# Side-chain replacements in a minibinder against a DUF1850 protein

The target was the DUF1850 domain-containing protein from Aliicoccus persicus.

Target sequence: MLLFVFVYPFKQVVFEAEGYDNLYLFPGSFELHWVHSIEKEEWFEVYEVVDDSLLLSTSHFKTFGAGVPATSDKETYIEDGYVVYVIENQYEDMHLNVSKNVDTKVIQGDDEYLLYDWFDSYVSVKISIKRVPRIFRF

Starting minibinder: HDRDRDRERLREVAEEALETAKEIAEQPDEEALFEAFLAALRALARRRGLRLEIYPDGARHAVIRSPDDDDRIYVQFIPSGGAIFRLA

In silico complex, binder last:
């Protein structure tokens, strides 16, 4: 039944924009990475798929401007040179601009996608969970 | 249902705010970019009758709330260009 697996709708993470081909991820943990084009510092977020929602688990920053907020209600810790904020918020969908001045990467396991290779600068990209046949990934 | 329509309204707000972020994306200074983005968000929230809470420290973000406080958009500022709007 391998052919059935290719045409049967399966849950996937979908990046889509009007007039562009979709980027599909398997329904599992993935990361969004941003690199400041001038500062070359990296910021990244870890997402998980929970049911039909996107869970932002943690946000990772190399540096902040003035100090760490003493009154922040988010749990924070230091790991591998990052200040890590524990977020744990669920979202139905996300919308972002893709700027070529910020190298936006999507990382899932060994796969790495530079978002600008898929969508032009400042295109509004929607990220959501959809059930899509695997054949659309090829 | 009323929730589905309210959520679609919030998606429209997200798209308008993203267009505004696009218009200010050429600011050379990260603080100037953030302040311009906040000013635009404040104007948008006022125009649409939405509440806006701003968290300027750490992971710089804002929360836009529907009048009923049932639905929220979480806005994350991206230095050097753009923003992420997350519908919760």
């Amino acid at each position: 039944m391998l052919l059935f697996v290719f045409v049967y709708p399966f849950k996937q993470v979908v990046f889509e924009a009007e007039g562009y081909d979709n980027l599909y991820l398997f329904p599992g943990s993935f990361e969004l990475h941003w690199v400041h084009s001038i500062e070359k510092e990296e910021w990244f977020e870890v997402y998980e798929v929970v049911d039909d929602s996107l869970l932002l688990s943690t946000s990772h920053f190399k540096t902040f401007g003035a100090g760490v907020p003493a009154t922040s209600d988010k749990e924070t810790y230091i790991e591998d040179g990052y200040v890590v904020y524990v977020i744990e918020n669920q979202y139905e969908d996300m919308h972002l601009n893709v700027s070529k001045n910020v190298d936006t990467k999507v990382i899932q396991g060994d796969d790495e996608y530079l978002l600008y290779d898929w969508f032009d600068s400042y295109v509004s990209v929607k990220i959501s969970i959809k059930r899509v046949p695997r054949i659309f990934r090829f | 249902h009323d929730r589905d329509r309210d959520r679609e309204r919030l998606r429209e707000v997200a798209e308008e705010a993203l267009e505004t972020a696009k218009e200010i994306a050429e600011q050379p200074d990260e603080e100037a970019l953030f302040e311009a983005f906040l000013a635009a968000l404040r104007a948008l929230a006022r125009r649409r009758g939405l509440r806006l809470e701003i968290y300027p420290d750490g992971a710089r973000h804002a929360v836009i709330r529907s009048p009923d406080d049932d639905d929220r958009i979480y806005v994350q500022f991206i230095p050097s260009g753009g923003a992420i709007f997350r519908l919760a």

All structures and outcomes here were computed, so every change in affinity is a prediction and none is a measurement.

1. The first variant carried P79->A/F85->H. Binder P79, in strand 3, had rested against target H36, while F85, in strand 4, lay against target H95 and made a main-chain hydrogen bond with it. Predicted affinity decreased sharply, and the starting design remained the running best. The variant could not be placed reliably on the target. Losing the proline ring or making position 85 more polar may have weakened the packing, but the two effects could not be separated.

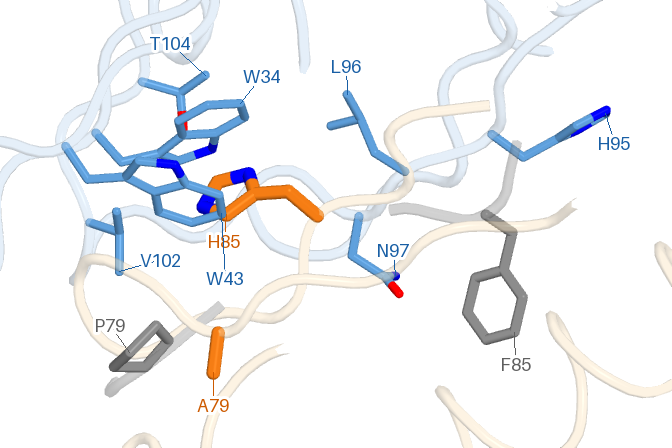
P79->A/F85->H laid onto the earlier pose near target W43, H95 and N97, with old side chains in gray, new ones in orange and target residues in blue. Only one of the repeated predictions is pictured each time, with dashes for its possible hydrogen bonds; a bond that most other predictions lack is treated as absent in the text.

2. R86->H replaced a strand 4 arginine that formed a salt bridge with target E45, hydrogen-bonded to Y47 and lay along Y91 and M94. This replacement alone brought a large decrease in predicted affinity. No dependable binding geometry emerged. Histidine is shorter and mostly neutral, so it probably could neither reach the acid and the tyrosine hydroxyl nor supply a matching charge.

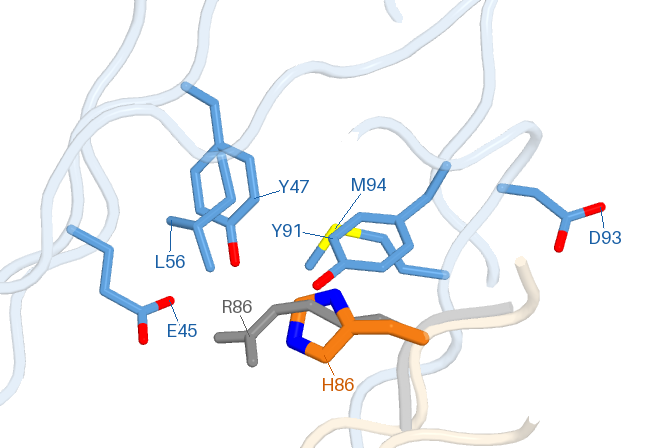
R86->H beside target E45, Y47, Y91 and M94.

3. In L18->E/G82->N, the helix 1 leucine had contacted target N97, and the strand 4 glycine had only grazed N97 and Y122. Predicted affinity decreased, and the position of the binder became uncertain. A carboxylate may be costly where a leucine was partly buried, although the added side chain at 82 could equally have been responsible.

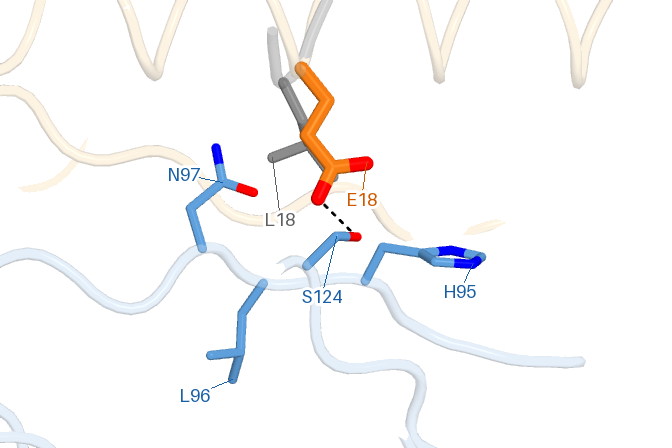
L18->E beside target H95, L96, N97 and S124.

4. F85->K/L87->R changed two residues that paired strand 4 with the target's backbone, F85 at H95 and L87 at E92 and D93. They also leaned against H95 and D93, respectively. Predicted affinity fell steeply, with no trustworthy complex to inspect. Lysine and arginine can make the same main-chain bonds, so the likelier problem was the loss of hydrophobic side chains that supported the strand. The nearby target acids evidently did not compensate.

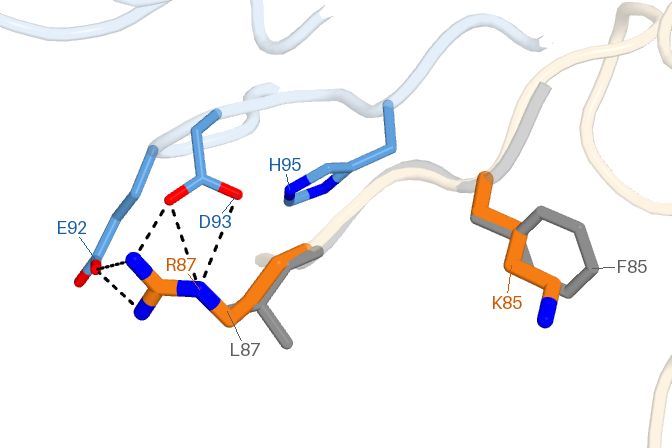
F85->K/L87->R beside target E92, D93 and H95.

5. K22->E/R86->Q reversed the charge of a helix 1 lysine that lay on target Y122 and replaced the arginine that engaged E45 and Y47. The decrease in predicted affinity was large, and the docking was unresolved. Glutamine can donate hydrogen bonds but cannot form a salt bridge, which fits the result with histidine. Any separate cost of E22 remained unknown.

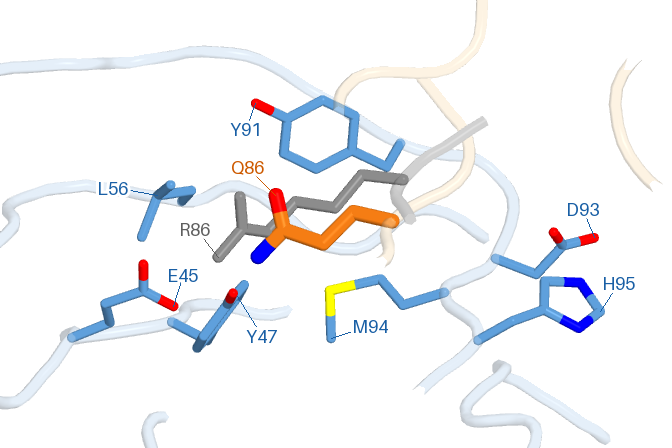
R86->Q laid onto the earlier pose near target E45, Y47, Y91 and M94.

6. Q76->W put a tryptophan in strand 3, where the glutamine had touched target W43. Predicted affinity decreased greatly. The model gave no credible arrangement of the two chains, and thus no evidence of aromatic stacking. The rigid indole may have been too bulky for the space beside W43.

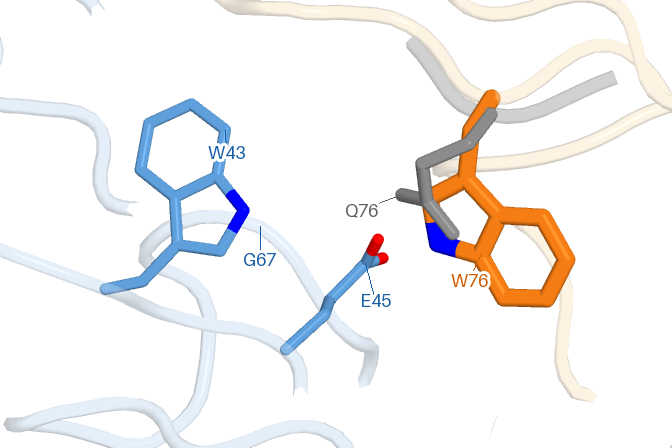
Q76->W beside target W43, E45 and G67.

7. I84->F replaced a strand 4 isoleucine nestled against target W34 and L96. Again predicted affinity dropped a long way. No pose was well supported, but since both side chains are hydrophobic, size and shape were the likely issue. A phenyl ring here could prop the binder strand away from its partner.

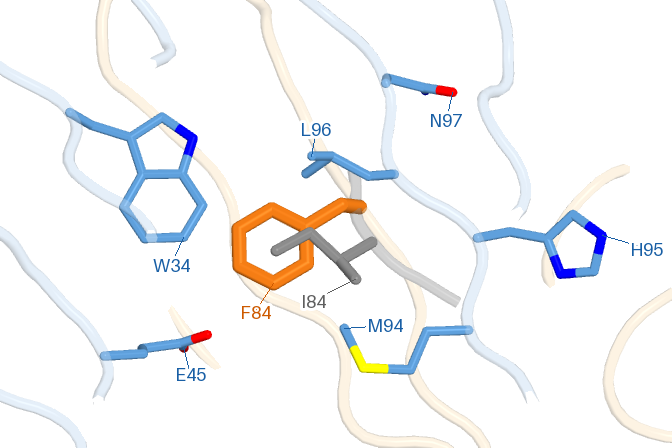
I84->F beside target W34, M94 and L96.

8. A83->Y/R86->L enlarged the alanine whose backbone bonded to target N97 and replaced the arginine at E45 and Y47. Predicted affinity decreased, and the running best was still the starting design. The binding mode was ill defined. Leucine might preserve some contact with target Y91 and M94, but it offers nothing to the polar partners; the tyrosine's contribution was not isolated.

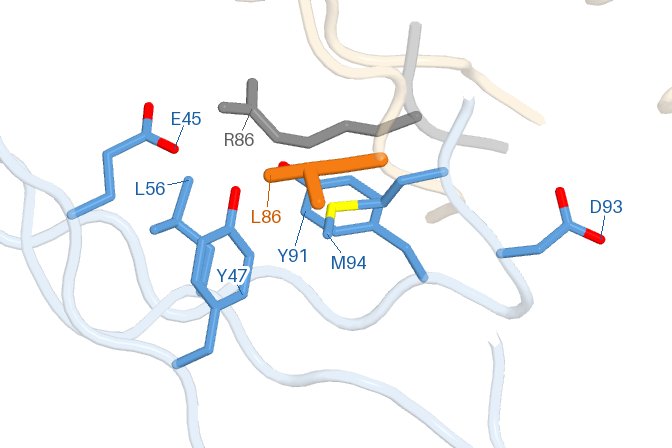
R86->L laid onto the earlier pose near target E45, Y47, Y91 and M94.

9. R11->M exchanged a helix 1 arginine that lay against target H95 for a neutral side chain of similar reach. Predicted affinity increased, and this variant became the running best. Methionine kept the H95 contact, and elsewhere binder E30 came against target I38. In this pose a nonpolar chain may have suited the histidine ring, though the contacts changed too little to explain the gain well.

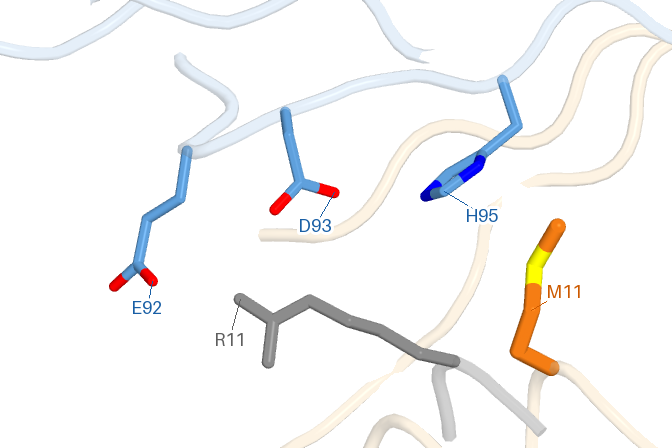
R11->M beside target E92, D93 and H95.

10. G58->E/V75->G altered a loop glycine at the fringe of target V68 and P69, together with a strand 3 valine that had no persistent target contact. There was a large decrease in predicted affinity, and no convincing complex. Lost contacts could hardly account for it. Glycine is a poor strand former, and a loop glycine may adopt angles that glutamate resists, so either replacement might have disturbed the binder's own fold.

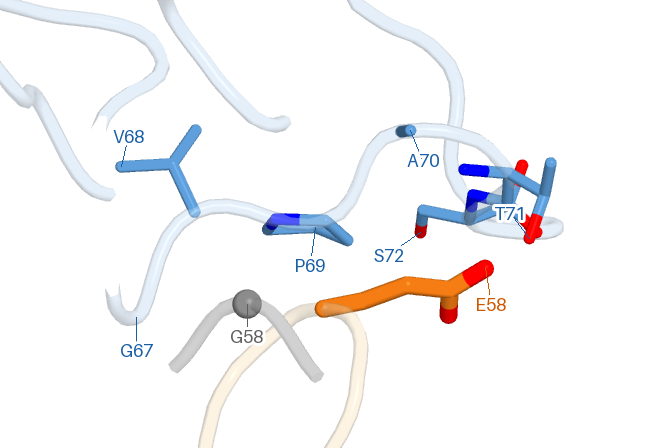
G58->E laid onto the earlier pose near target V68, P69 and A70.

11. S80->E lengthened a serine, in the loop between strands 3 and 4, that hydrogen-bonded to target S37. An increase in predicted affinity followed, and E80 was carried forward with M11. The glutamate kept the S37 bond, reached target S99, N101 and V102, and made a hydrogen bond involving backbone with Y122. Binder P79 lost its contact with H36. The longer side chain probably helped by covering more surface while retaining a polar tip.

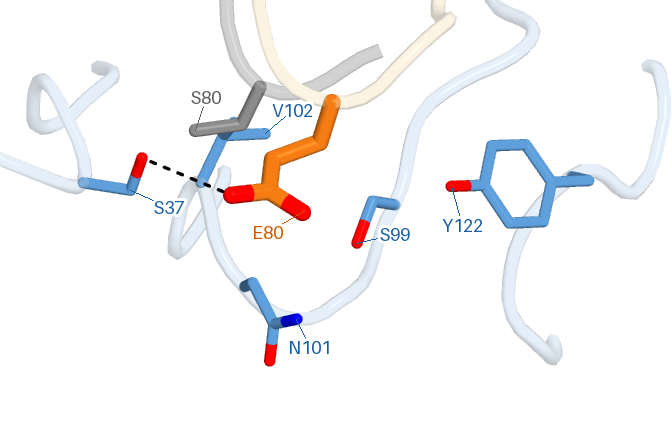
S80->E among target S37, S99, N101, V102 and Y122.

12. R7->T/E80->F replaced the helix 1 arginine that formed salt bridges with target E92 and D93, along with the newly installed glutamate at S37 and N101. Predicted affinity was essentially unchanged, so the running best stood. T7 made no lasting contact. F80 gave up the S37 bond but kept the other contacts and added target H36 and I38, while binder P79 met H36 and V102. Extra packing may have offset the lost polar interactions, or both replacements may have been nearly neutral.

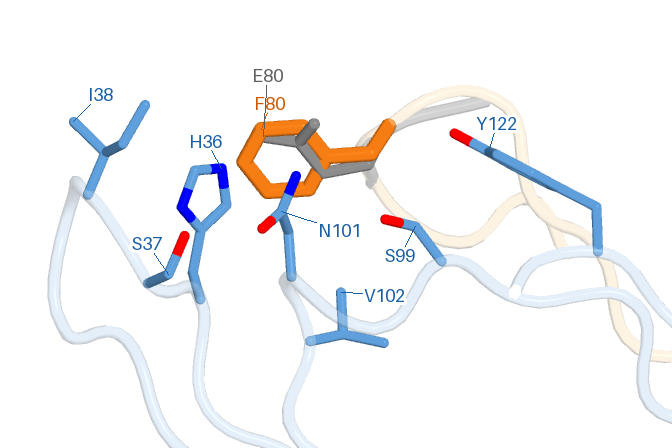
E80->F among target H36, I38, S99, N101 and V102.

13. G82->Q added a side chain where the glycine had only brushed target N97, V98 and Y122. Predicted affinity decreased, and the glycine was retained. Q82 did contact V98, S99 and Y122, and it hydrogen-bonded to S99, including its backbone. However, binder I78 lost target V98 and V102, and E80 lost S99. In this setting the glutamine seemed to gain its contacts at its neighbors' expense.

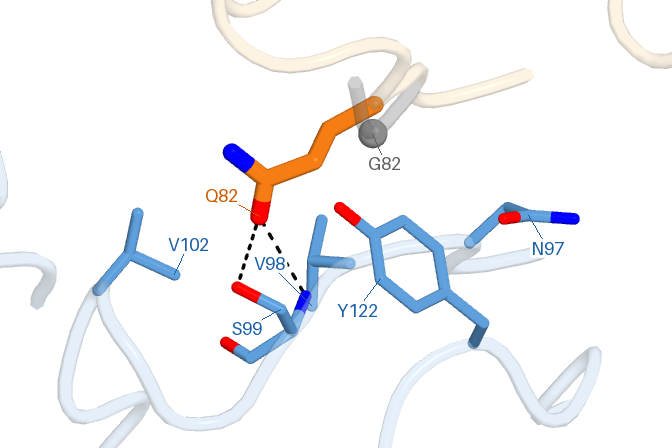
G82->Q beside target N97, V98, S99 and Y122.

14. A59->R/I84->V changed a loop alanine that skimmed target V68, P69 and A70, and trimmed the isoleucine against W34 and L96. Predicted affinity increased, and both replacements joined the running best. R59 extended to target F61, Y85 and I87, while V84 kept the isoleucine's partners. Binder I78 also reached W34, and E30 reached H36 and E39. The arginine may have added useful surface, or the valine may have let the strand settle closer, which would agree with the phenylalanine result. Neither was tested alone.

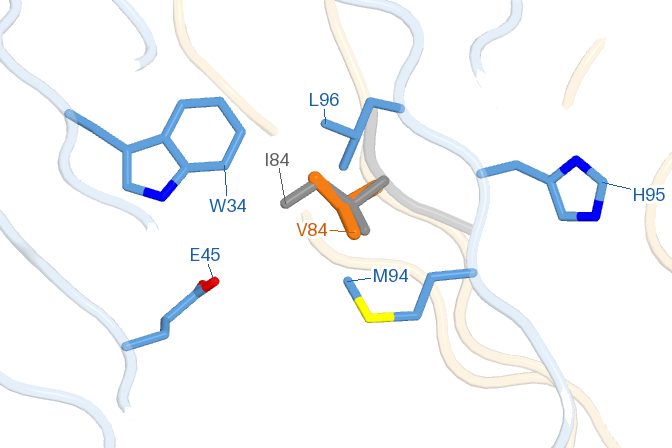
I84->V beside target W34, M94 and L96.

15. G82->Q/V84->I replaced the glycine near target N97, V98 and Y122 and restored isoleucine in place of the valine at W34 and L96. Predicted affinity decreased substantially, and neither was kept. I84 touched the same partners as valine, but Q82 reached only Y122. Binder I78 lost target V98, and E30 lost H36 and E39. As in variant 13, Q82 and I84 together may have crowded this part of the interface.

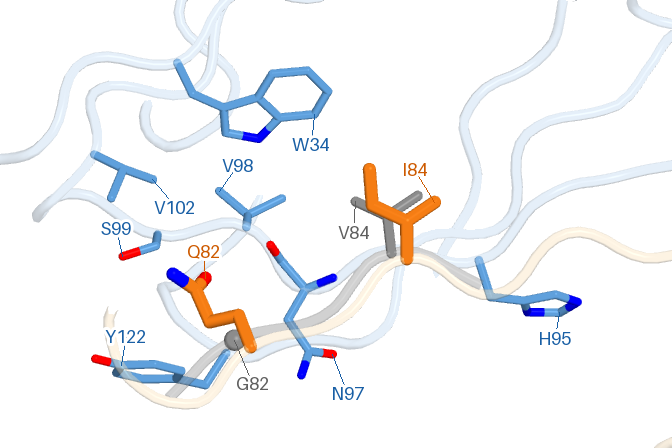
G82->Q/V84->I near target W34, N97, V98 and Y122.

16. A83->Q/R86->L replaced the alanine paired with target N97 and the arginine that bound E45 and Y47 while lying across L56, Y91 and M94. The variant showed a large decrease in predicted affinity and could not be docked with any certainty. Q83 may have contributed, but the result matched every other loss of R86, suggesting that the earlier gains had not made that residue dispensable.

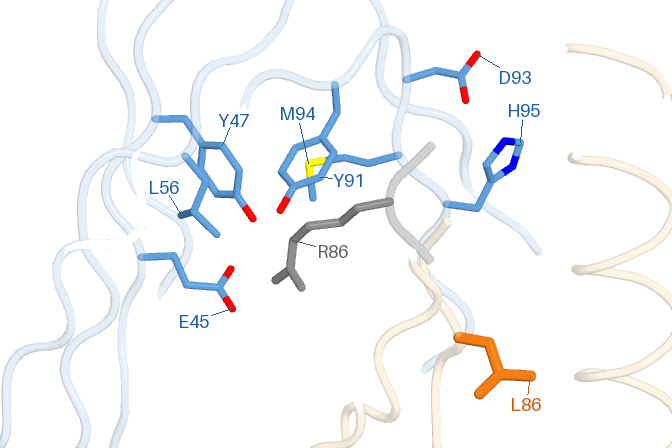
R86->L laid onto the earlier pose near target E45, Y47, L56 and Y91.

17. M11->R/G82->Q restored arginine in place of the methionine on target H95 and again replaced the glycine near N97, V98 and Y122, this time with V84 present. Predicted affinity increased, making this the running best. The binder shifted on the target. R11 now formed salt bridges with E92 and D93 and still touched H95, although it came close to the like charge of target K126. Q82 lay along N97, V98 and S99, hydrogen-bonding to the backbone of N97 and S99 and also to T104. Helix 1 gained contacts from A14 and L18 to target H95 and from E15 to S124. Meanwhile binder R3 lost its salt bridge to E92, R7 lost its bridge to D93, and E30 left H36. Each replacement had been the less favored choice in an earlier background, so the gain probably depended on the combination and the new pose, perhaps with valine leaving room for the shift.

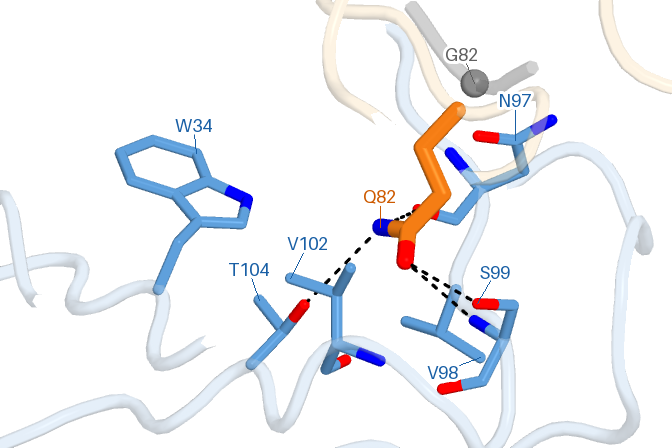
G82->Q among target N97, V98, S99 and T104.

18. E15->I/L18->V placed two beta-branched residues in helix 1. E15 had touched target H95 and S124, while L18 had spanned H95, L96, N97 and S124 and made a hydrogen bond involving backbone with N97. Predicted affinity decreased sharply, and the variant was set aside. I15 retained only H95, and V18 only N97 and S124. Binder E19 also lost S124, and Q82 lost hydrogen bonds to the N97 backbone and to S99. Shorter reach and poorer helix propensity may both have loosened the helix, with effects spreading to strand 4.

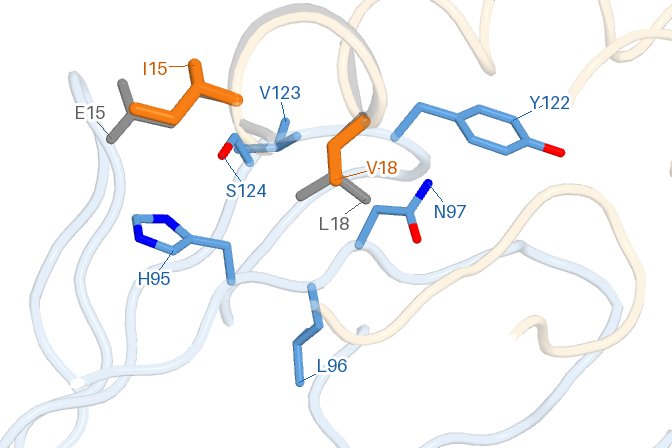
E15->I/L18->V beside target H95, L96, N97 and S124.

The best design overall was variant 17, which differed from the start by A59->R/S80->E/G82->Q/I84->V. Its predicted affinity was much higher than that of the starting design, and its interface was modelled with confidence.

Final minibinder: HDRDRDRERLREVAEEALETAKEIAEQPDEEALFEAFLAALRALARRRGLRLEIYPDGRRHAVIRSPDDDDRIYVQFIPEGQAVFRLA

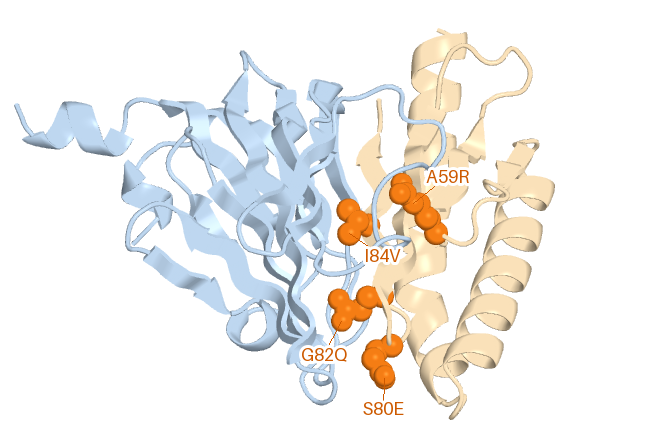
The whole final complex, with the target in pale blue, the binder in pale orange and the side chains that differ from the start as orange spheres.

The predictions favored a binder that laid strand 4 along the target's E92 to N97 segment, with backbone hydrogen bonds from positions 83, 85 and 87. The clearest side-chain preference was arginine at 86, long enough to cross target L56, Y91 and M94 and engage E45 and Y47. Position 84 appeared to suit a small branched hydrophobe against W34, with binder I78 and P79 covering the neighboring W34, W43 and H36 surface. At 80, glutamate was preferred to serine for reaching target N101 and V102, and phenylalanine was tolerated in a paired replacement.

Other preferences depended on context. Glutamine at 82 was favored only in the design that also held R11 and V84, where it bonded to target N97, S99 and T104. Methionine was preferred at 11 early on, whereas the final pose used arginine against target E92 and D93. R59 was kept, but its own value was never established. The best design also retained L18 against target H95 to N97 and hydrophobic residues at 85 and 87, although the evidence for these came from paired replacements. The predictions argued against large aromatics at 76 or 84 and against losing the charge at 86. Less directly, they cautioned against shortening or charging L18, and against replacing G58 and V75, which may support the binder's fold while contributing little contact.